Tuning a nanobody against a Blautia HPr protein

A helical lysine stands out at this site on a PTS HPr component family protein from Blautia, a positive charge beside a hydrophobic patch and a loop bearing a tryptophan and two acids.

The target sequence is MCERTVRFSEINEIKEFVSAACRCKFDIDVVSGRIVIDAKSILGMLSLNWDEELRVVYEEQDPQFENVLQKYMTS

The starting nanobody (VHH) is QLQLVESGGGLVQAGGSLRLSCTASGSASLMGWFRQGPGKEREFVAVIDTDDGDTYYVDSVKGRFTISRDNAKNTLYLQMNSLKSEDTAVYYCAAHLYGQGRWDYWGKGTRVTVSS

The two are predicted to dock like this:
Amino acid sequence: MCERTVRFSEINEIKEFVSAACRCKFDIDVVSGRIVIDAKSILGMLSLNWDEELRVVYEEQDPQFENVLQKYMTS
Amino acid sequence: QLQLVESGGGLVQAGGSLRLSCTASGSASLMGWFRQGPGKEREFVAVIDTDDGDTYYVDSVKGRFTISRDNAKNTLYLQMNSLKSEDTAVYYCAAHLYGQGRWDYWGKGTRVTVSS
């Protein structure tokens, strides 16, 4: 199980992240406080406050997804 | 500070139409509509990217609602067609400023009631 902390500042970053998540065959969750949403849901992601640190939780590693995550990682 | 003023709510029979308006006092990177039904949490309805015009809708309103923007008037619209009783809610205009990544600006809301 993998977990990364990320932060976004504009919609194009969200579009890139969701697109990368959608290419993965495994589930990816985004946690904002008590809220858990599906990273593959553009609507769910757009509804969040992205400038907060978000926890991305997933079970498998995918090199393309990891490359996108690294762009937005906070730690 | 960005100010958002909604209008256009009212009582309408199921199957009817309403057009909501939201006038903004300044520019935003995203503008959208949220709603809160009786006894429910506020939910996303529709959003427009003000730069490229891309639109996004919750599945329950796709094909019935259209979000649009008049840049000259700095006004956001929500055209609601084929209204259902489940669309009854207070509708909020909201905005997301450039570079902030947060829904910080909200209107006071406009009530839409759909009767059967």
């Amino acid at each position: 199980m993998c977990e990364r902390t990320v932060r976004f500042s504009e919609i194009n970053e969200i579009k890139e992240f969701v697109s990368a998540a959608c290419r993965c065959k495994f589930d990816i969750d985004v946690v904002s406080g008590r809220i858990v949403i599906d990273a593959k849901s553009i609507l769910g992601m757009l509804s969040l406050n992205w400038d907060e640190e978000l926890r991305v939780v997933y079970e498998e590693q995918d090199p393309q997804f990891e490359n996108v995550l690294q762009k937005y990682m906070t730690s | 500070q960005l100010q958002l003023v909604e209008s256009g709510g009212g009582l309408v029979q199921a199957g009817g139409s309403l057009r909501l308006s939201c006038t903004a006092s300044g520019s935003a990177s995203l503008m959208g509509w949220f709603r809160q039904g009786p006894g429910k949490e506020r939910e996303f309805v529709a959003v427009i990217d003000t730069d490229d015009g891309d639109t996004y809708y919750v599945d329950s309103v796709k094909g019935r609602f259209t979000i649009s923007r008049d840049n000259a008037k700095n006004t956001l619209y929500l055209q609601m067609n084929s209204l259902k009783s489940e669309d009854t809610a207070v509708y909020y205009c909201a905005a997301h400023l450039y570079g902030q990544g947060r829904w910080d600006y909200w209107g006071k809301g406009t009530r839409v009631t759909v009767s059967s």

Every structure and binding effect here is a computational prediction, with no experiment behind it. Residues are numbered sequentially along each chain, without an antibody scheme.

At the start, the binder's D49, D52 and D54 form salt bridges with that lysine, K15. Binder L30, F44 and Y56 cover target I11, I42, L43 and L46, while binder H96 and G101 to W103 engage the loop from N49 to E52. All mutations are in the binder, and each candidate is compared with the parent sequence, the best design so far.

G99M and W103H replace a glycine that grazes target S9 and a tryptophan that hydrogen-bonds to target N49 and the L46 backbone. Is a colleague right to expect poorer binding? Yes, predicted binding is weaker, and the starting design stays. No reliable pose emerges, though histidine may be too short to reach L46.

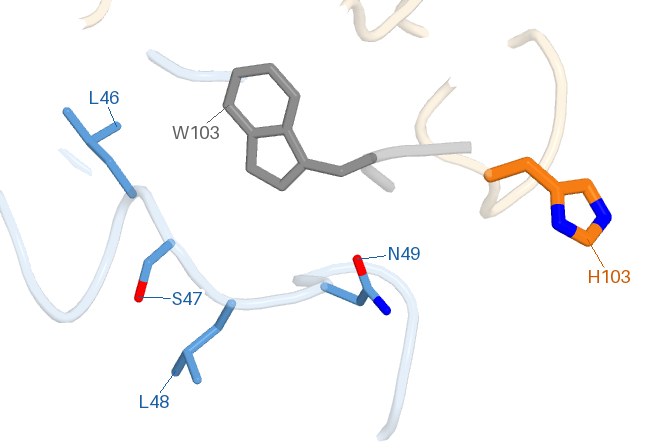
W103H is overlaid on the parent's pose near target L46 to N49, with the old side chain gray, the new orange and the target blue. Dashes in these pictures mark polar contacts in a single prediction; the discussion ignores those that don't recur across predictions.

S29R and Y56W change a serine with no steady contact and a tyrosine resting on target I42, L43 and L46. Is it true that recognition would suffer? No, it is predicted to improve, and this becomes the parent sequence. R29 forms a salt bridge with target E10, lies against I11 and hydrogen-bonds to N12, despite the like charge of K15 nearby. W56 keeps the tyrosine's partners and adds K15, so either mutation could help. Binder L30 shifts from target W50 to L46, while binder D49 leaves I11 and G101 loses its backbone pairing with D51.

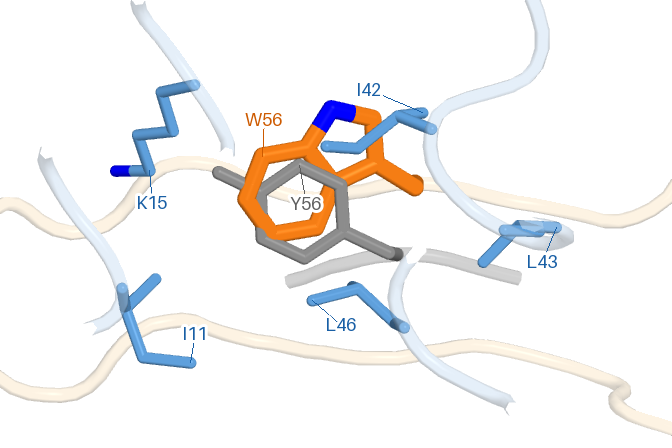
Y56W is shown with target K15, I42, L43 and L46.

Does L30E, replacing the leucine against target I11 and L46, bring stronger binding? No, modelled binding weakens sharply, and the candidate finds no convincing placement. A carboxylate probably gives up water here without gaining a polar partner.

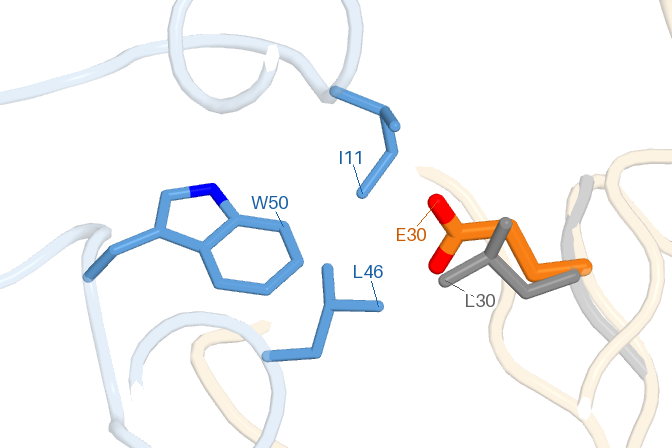
L30E is overlaid on the parent's pose near target I11, L46 and W50.

Consider L30D, D52E and D54E, which replace that same leucine and lengthen two acids paired with target K15. Do they raise, lower or preserve binding? They lower it greatly in the prediction, leaving the pose uncertain. Another acid beside hydrophobic residues could suffice to explain this, so the effect of the glutamates is unknown.

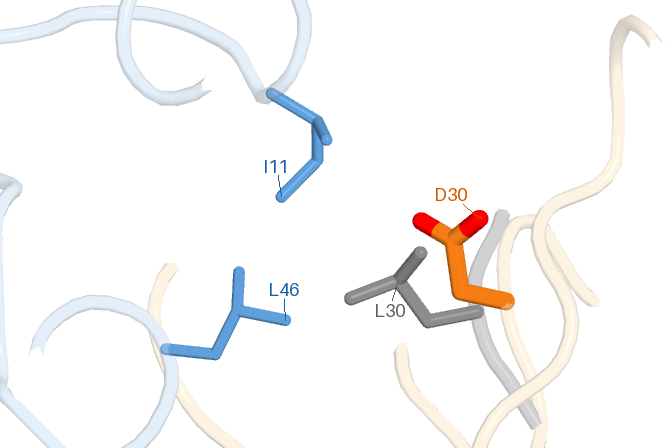
L30D is overlaid on the parent's pose near target I11 and L46.

L30R, D49P and H96I alter the leucine on target I11 and L46, an acid paired with K15 and the histidine against W50. Do they reduce affinity? Yes, computed affinity falls steeply, with no dependable pose. Burying a charge and losing a salt bridge are plausible costs, but no mutation is isolated.

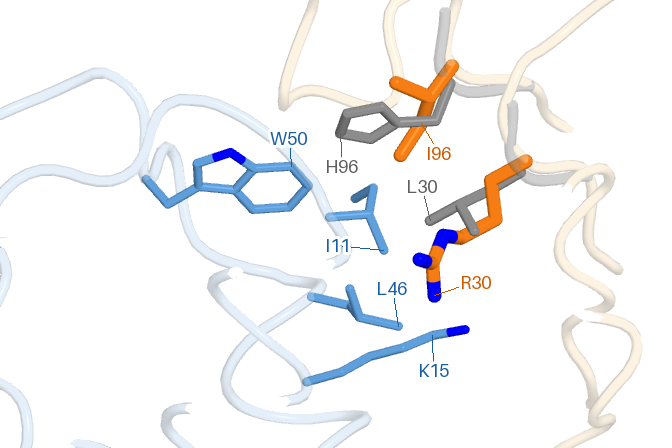
L30R and H96I are overlaid on the parent's pose near target I11, L46 and W50.

Assume D49Y and D52Y replace two of the acids bridging to target K15. Is binding predicted to drop? Yes, a long way, and the complex is poorly defined. Bulky neutral rings presumably cannot stand in for compact charges around the lysine.

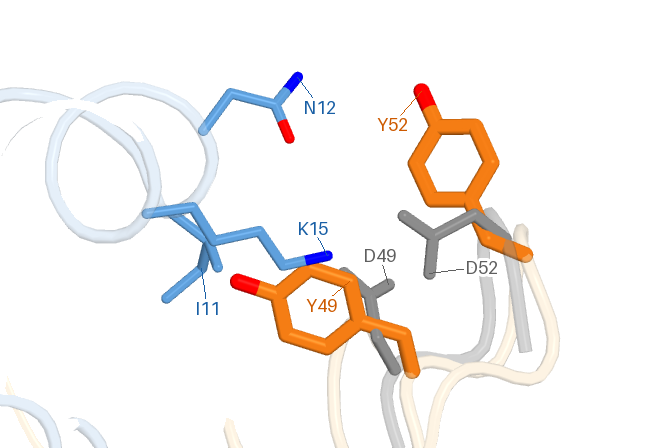
D49Y and D52Y are overlaid on the parent's pose near target I11, N12 and K15.

M31L, W56Y and H96I change a methionine without steady contact, the tryptophan on target K15, I42, L43 and L46, and the histidine on W50. Would you agree with a colleague who expects poorer binding? No, predicted binding is far stronger, and all three mutations enter the parent sequence. L31 has no steady partner, Y56 touches only I42 and L43, I96 still meets W50, and binder L30 loses L46. These contacts do not explain the gain.

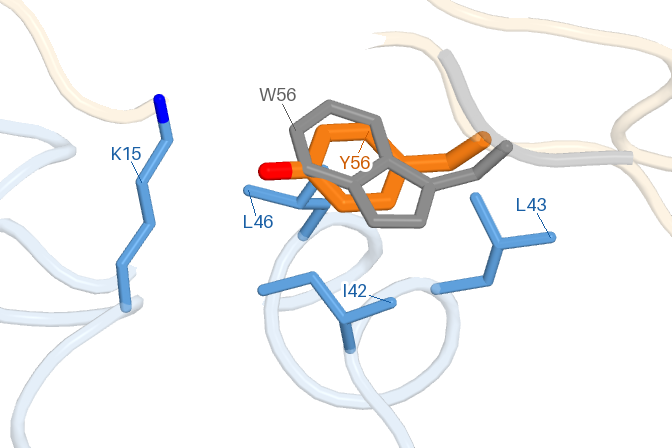
W56Y is shown with target K15, I42, L43 and L46.

D49L, Q100V and R102Q replace an acid paired with target K15, a glutamine brushing W50 and D51, and an arginine that lies on N49 and bridges to D51 and E52. Recognition would be impaired: true? True, and severely so in the model, which offers no trustworthy pose. Removing charge pairs from two parts of the site is a likely cause.

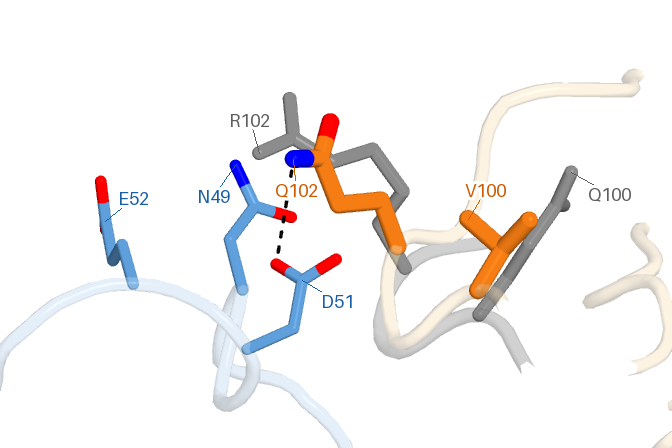
R102Q and Q100V are shown with target N49, D51 and E52.

Does Y56K, replacing the ring on target I42 and L43, strengthen binding? No, expected binding is much weaker, and no clear pose forms. Lysine probably covers this patch poorly and may be repelled by target K15.

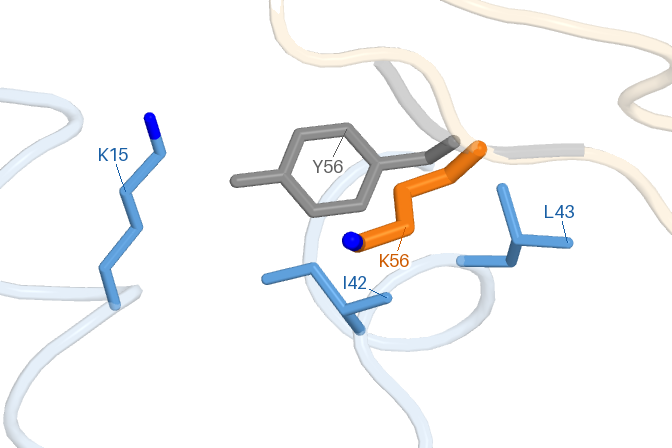
Y56K is shown with target K15, I42 and L43.

Take R29L and Q100V, where the arginine engages target E10, I11 and N12 and the glutamine skims W50 and D51. Does binding rise, fall or hold? It is predicted to fall heavily, with the placement unresolved. Leucine cannot make the arginine's polar contacts, a plausible cause, though valine may contribute.

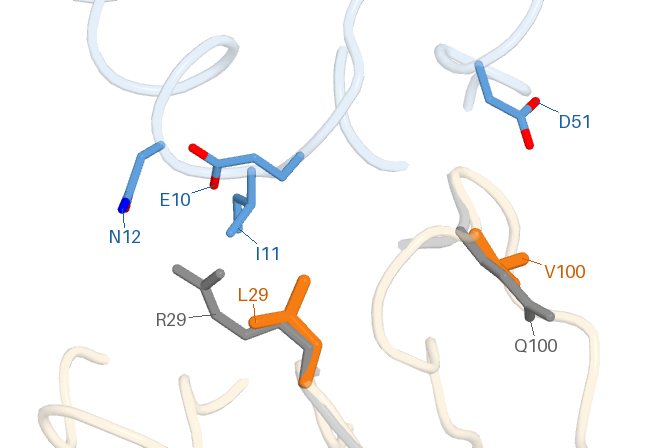
R29L and Q100V are overlaid on the parent's pose near target E10, I11, N12 and D51.

D52Y and G101K change an acid paired with target K15 and a glycine whose backbone hydrogen-bonds to W50 and D51. Do they reduce affinity? Yes, predicted affinity is much lower. Y52 trades the salt bridge for a hydrogen bond to target N12, and K101 presses against S9, W50 and D51, keeping the W50 backbone bond. Binder R29 and R102 lose their bridges to E10 and E52, respectively, suggesting that the added contact does not repay the lost charge pairs.

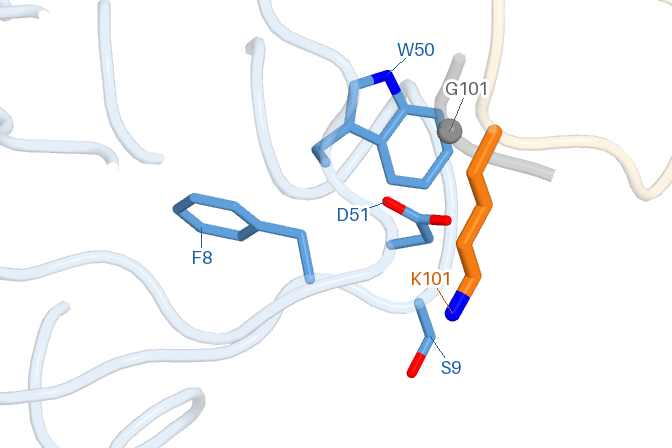
G101K is shown with target F8, S9, W50 and D51.

Suppose R29E and G101A replace the arginine paired with target E10 and the glycine bonded to W50 and D51. Is binding predicted to drop? Yes, steeply, and the binder cannot be placed reliably. Glutamate may repel E10, and even a methyl group may disturb the fit along the loop.

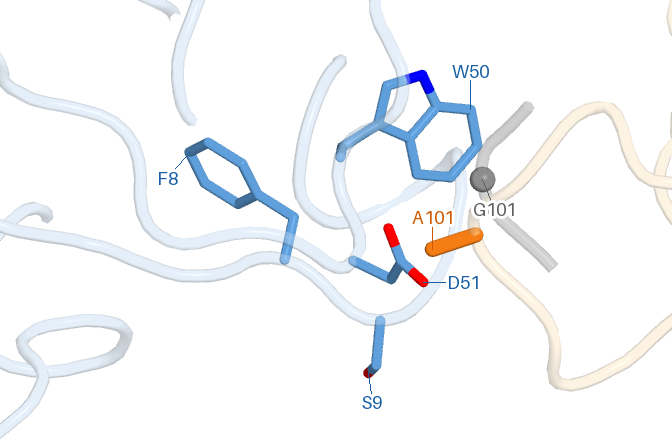
G101A is shown with target F8, S9, W50 and D51.

L30K, G101H and R102K alter the leucine on target I11, the glycine bonded to W50 and D51, and the arginine bridging to D51 and E52. A colleague expects poorer binding; is that so? Yes, modelled binding is far poorer, without a settled pose. K102 keeps its charge, so suspicion falls more on charge at 30 or bulk at 101, though the three cannot be separated.

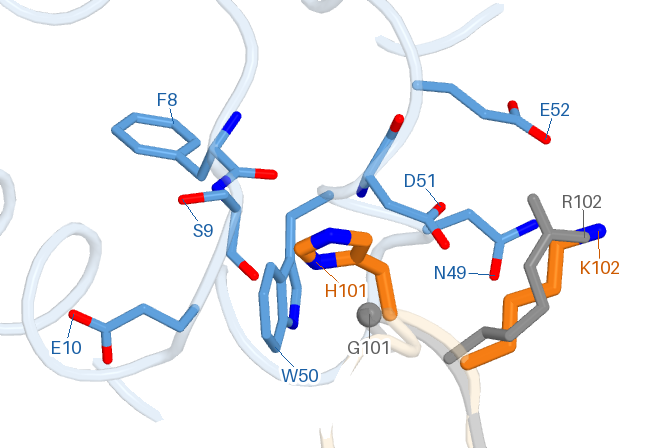
G101H and R102K are overlaid on the parent's pose near target S9, W50, D51 and E52.

Y56T replaces the ring on target I42 and L43 with a small, branched side chain. Is it true that this impairs recognition? It is, and the predicted loss is large. T56 reaches only L43, and binder G101 loses its hydrogen bond to target D51. Threonine seems too small to span the patch.

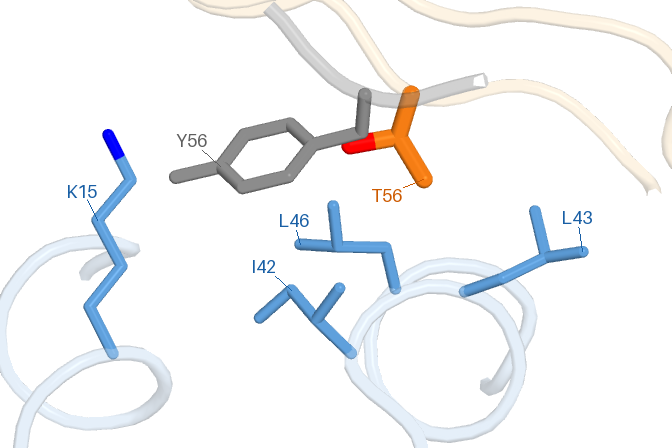
Y56T is shown with target K15, I42, L43 and L46.

R29L and W103F replace the arginine on target E10, I11 and N12 and the tryptophan bonded to the L46 backbone. Does stronger binding result? No, computed binding weakens greatly, and the arrangement is uncertain. Neither new side chain can donate a hydrogen bond, which may explain the loss.

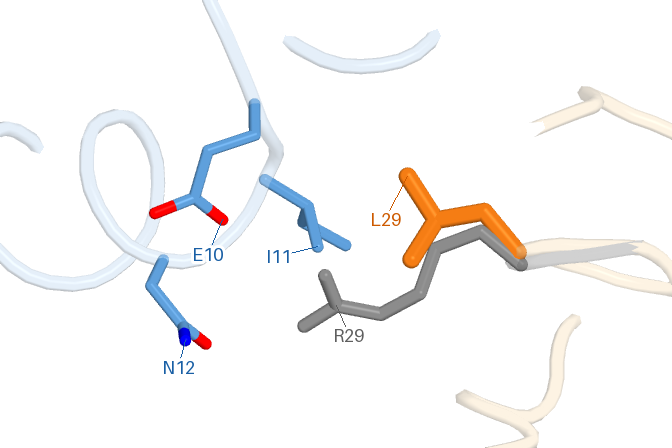
R29L is overlaid on the parent's pose near target E10, I11 and N12.

Consider D49L alone, at one of the acids paired with target K15. Does it raise, lower or preserve binding? It lowers predicted binding sharply. L49 settles against target I11, but the salt bridge is gone, and binder R29 loses its links to E10 and N12. The aspartate may both hold the lysine and help position R29.

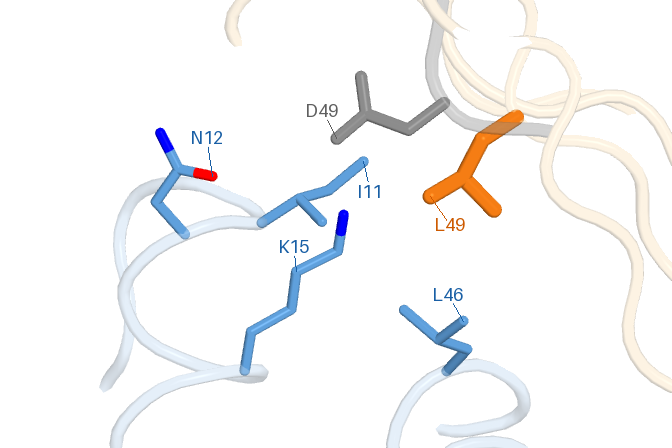
D49L is shown with target I11, N12, K15 and L46.

D54K and G101R change another partner of target K15 and the glycine bonded to W50 and D51. Is affinity reduced? Yes, by a wide margin in the model. K54 has no steady contact, while R101 lies against target S9, W50 and D51, retaining backbone bonds but nearing the positive R7. Despite some gains elsewhere, the bridges to target E10 and E52 disappear, as in the G101K candidate. A long positive side chain at 101 may unsettle its neighbors, adding to the cost of the lost acid.

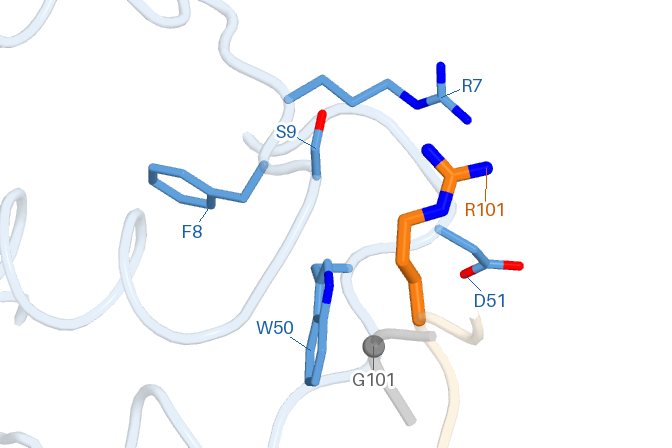
G101R is shown with target R7, S9, W50 and D51.

Assume Y56W alone enlarges the ring on target I42 and L43. Is binding predicted to drop? No, it is predicted to rise, and the mutation is kept. W56 retains both contacts and also reaches target K15, so the broader ring probably covers the patch more fully. This suggests that the earlier gain accompanying W56Y comes from M31L, H96I or both.

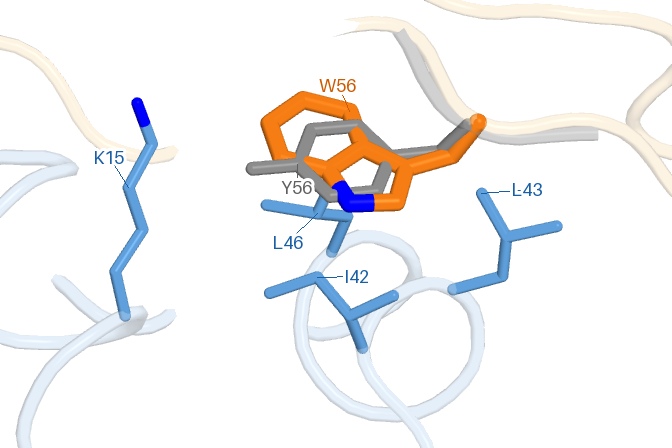
Y56W is shown with target K15, I42, L43 and L46.

This candidate is the best overall. It carries S29R, M31L, Y56W and H96I, has a confidently modelled interface, and is predicted to bind far better than the starting design.

Its sequence is QLQLVESGGGLVQAGGSLRLSCTASGSARLLGWFRQGPGKEREFVAVIDTDDGDTWYVDSVKGRFTISRDNAKNTLYLQMNSLKSEDTAVYYCAAILYGQGRWDYWGKGTRVTVSS

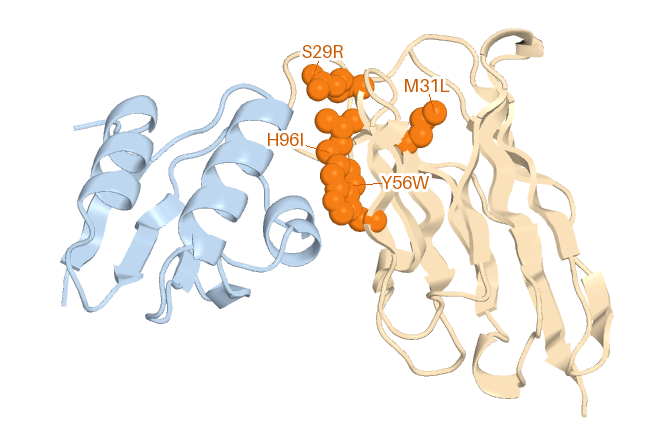
The final complex shows the target in pale blue and the binder in pale orange, with side chains that differ from the start as orange spheres.

The predictions favor a binder that surrounds hydrophobic contact with matched charges. Aspartates at binder positions 49, 52 and 54 meet target K15, arginine at 29 meets E10, and arginine at 102 meets D51 and E52. Binder L30, F44 and a large aromatic at 56, preferably tryptophan, cover target I11, I42, L43 and L46. Binder G101 and W103 supply hydrogen bonds to the target backbone, and L31 and I96 are favored as a pair, although none of these four is tested alone. The predictions argue against charge at 30, a small or charged residue at 56 and removing the acids around K15, and, less certainly, against replacing either arginine or adding a side chain at 101.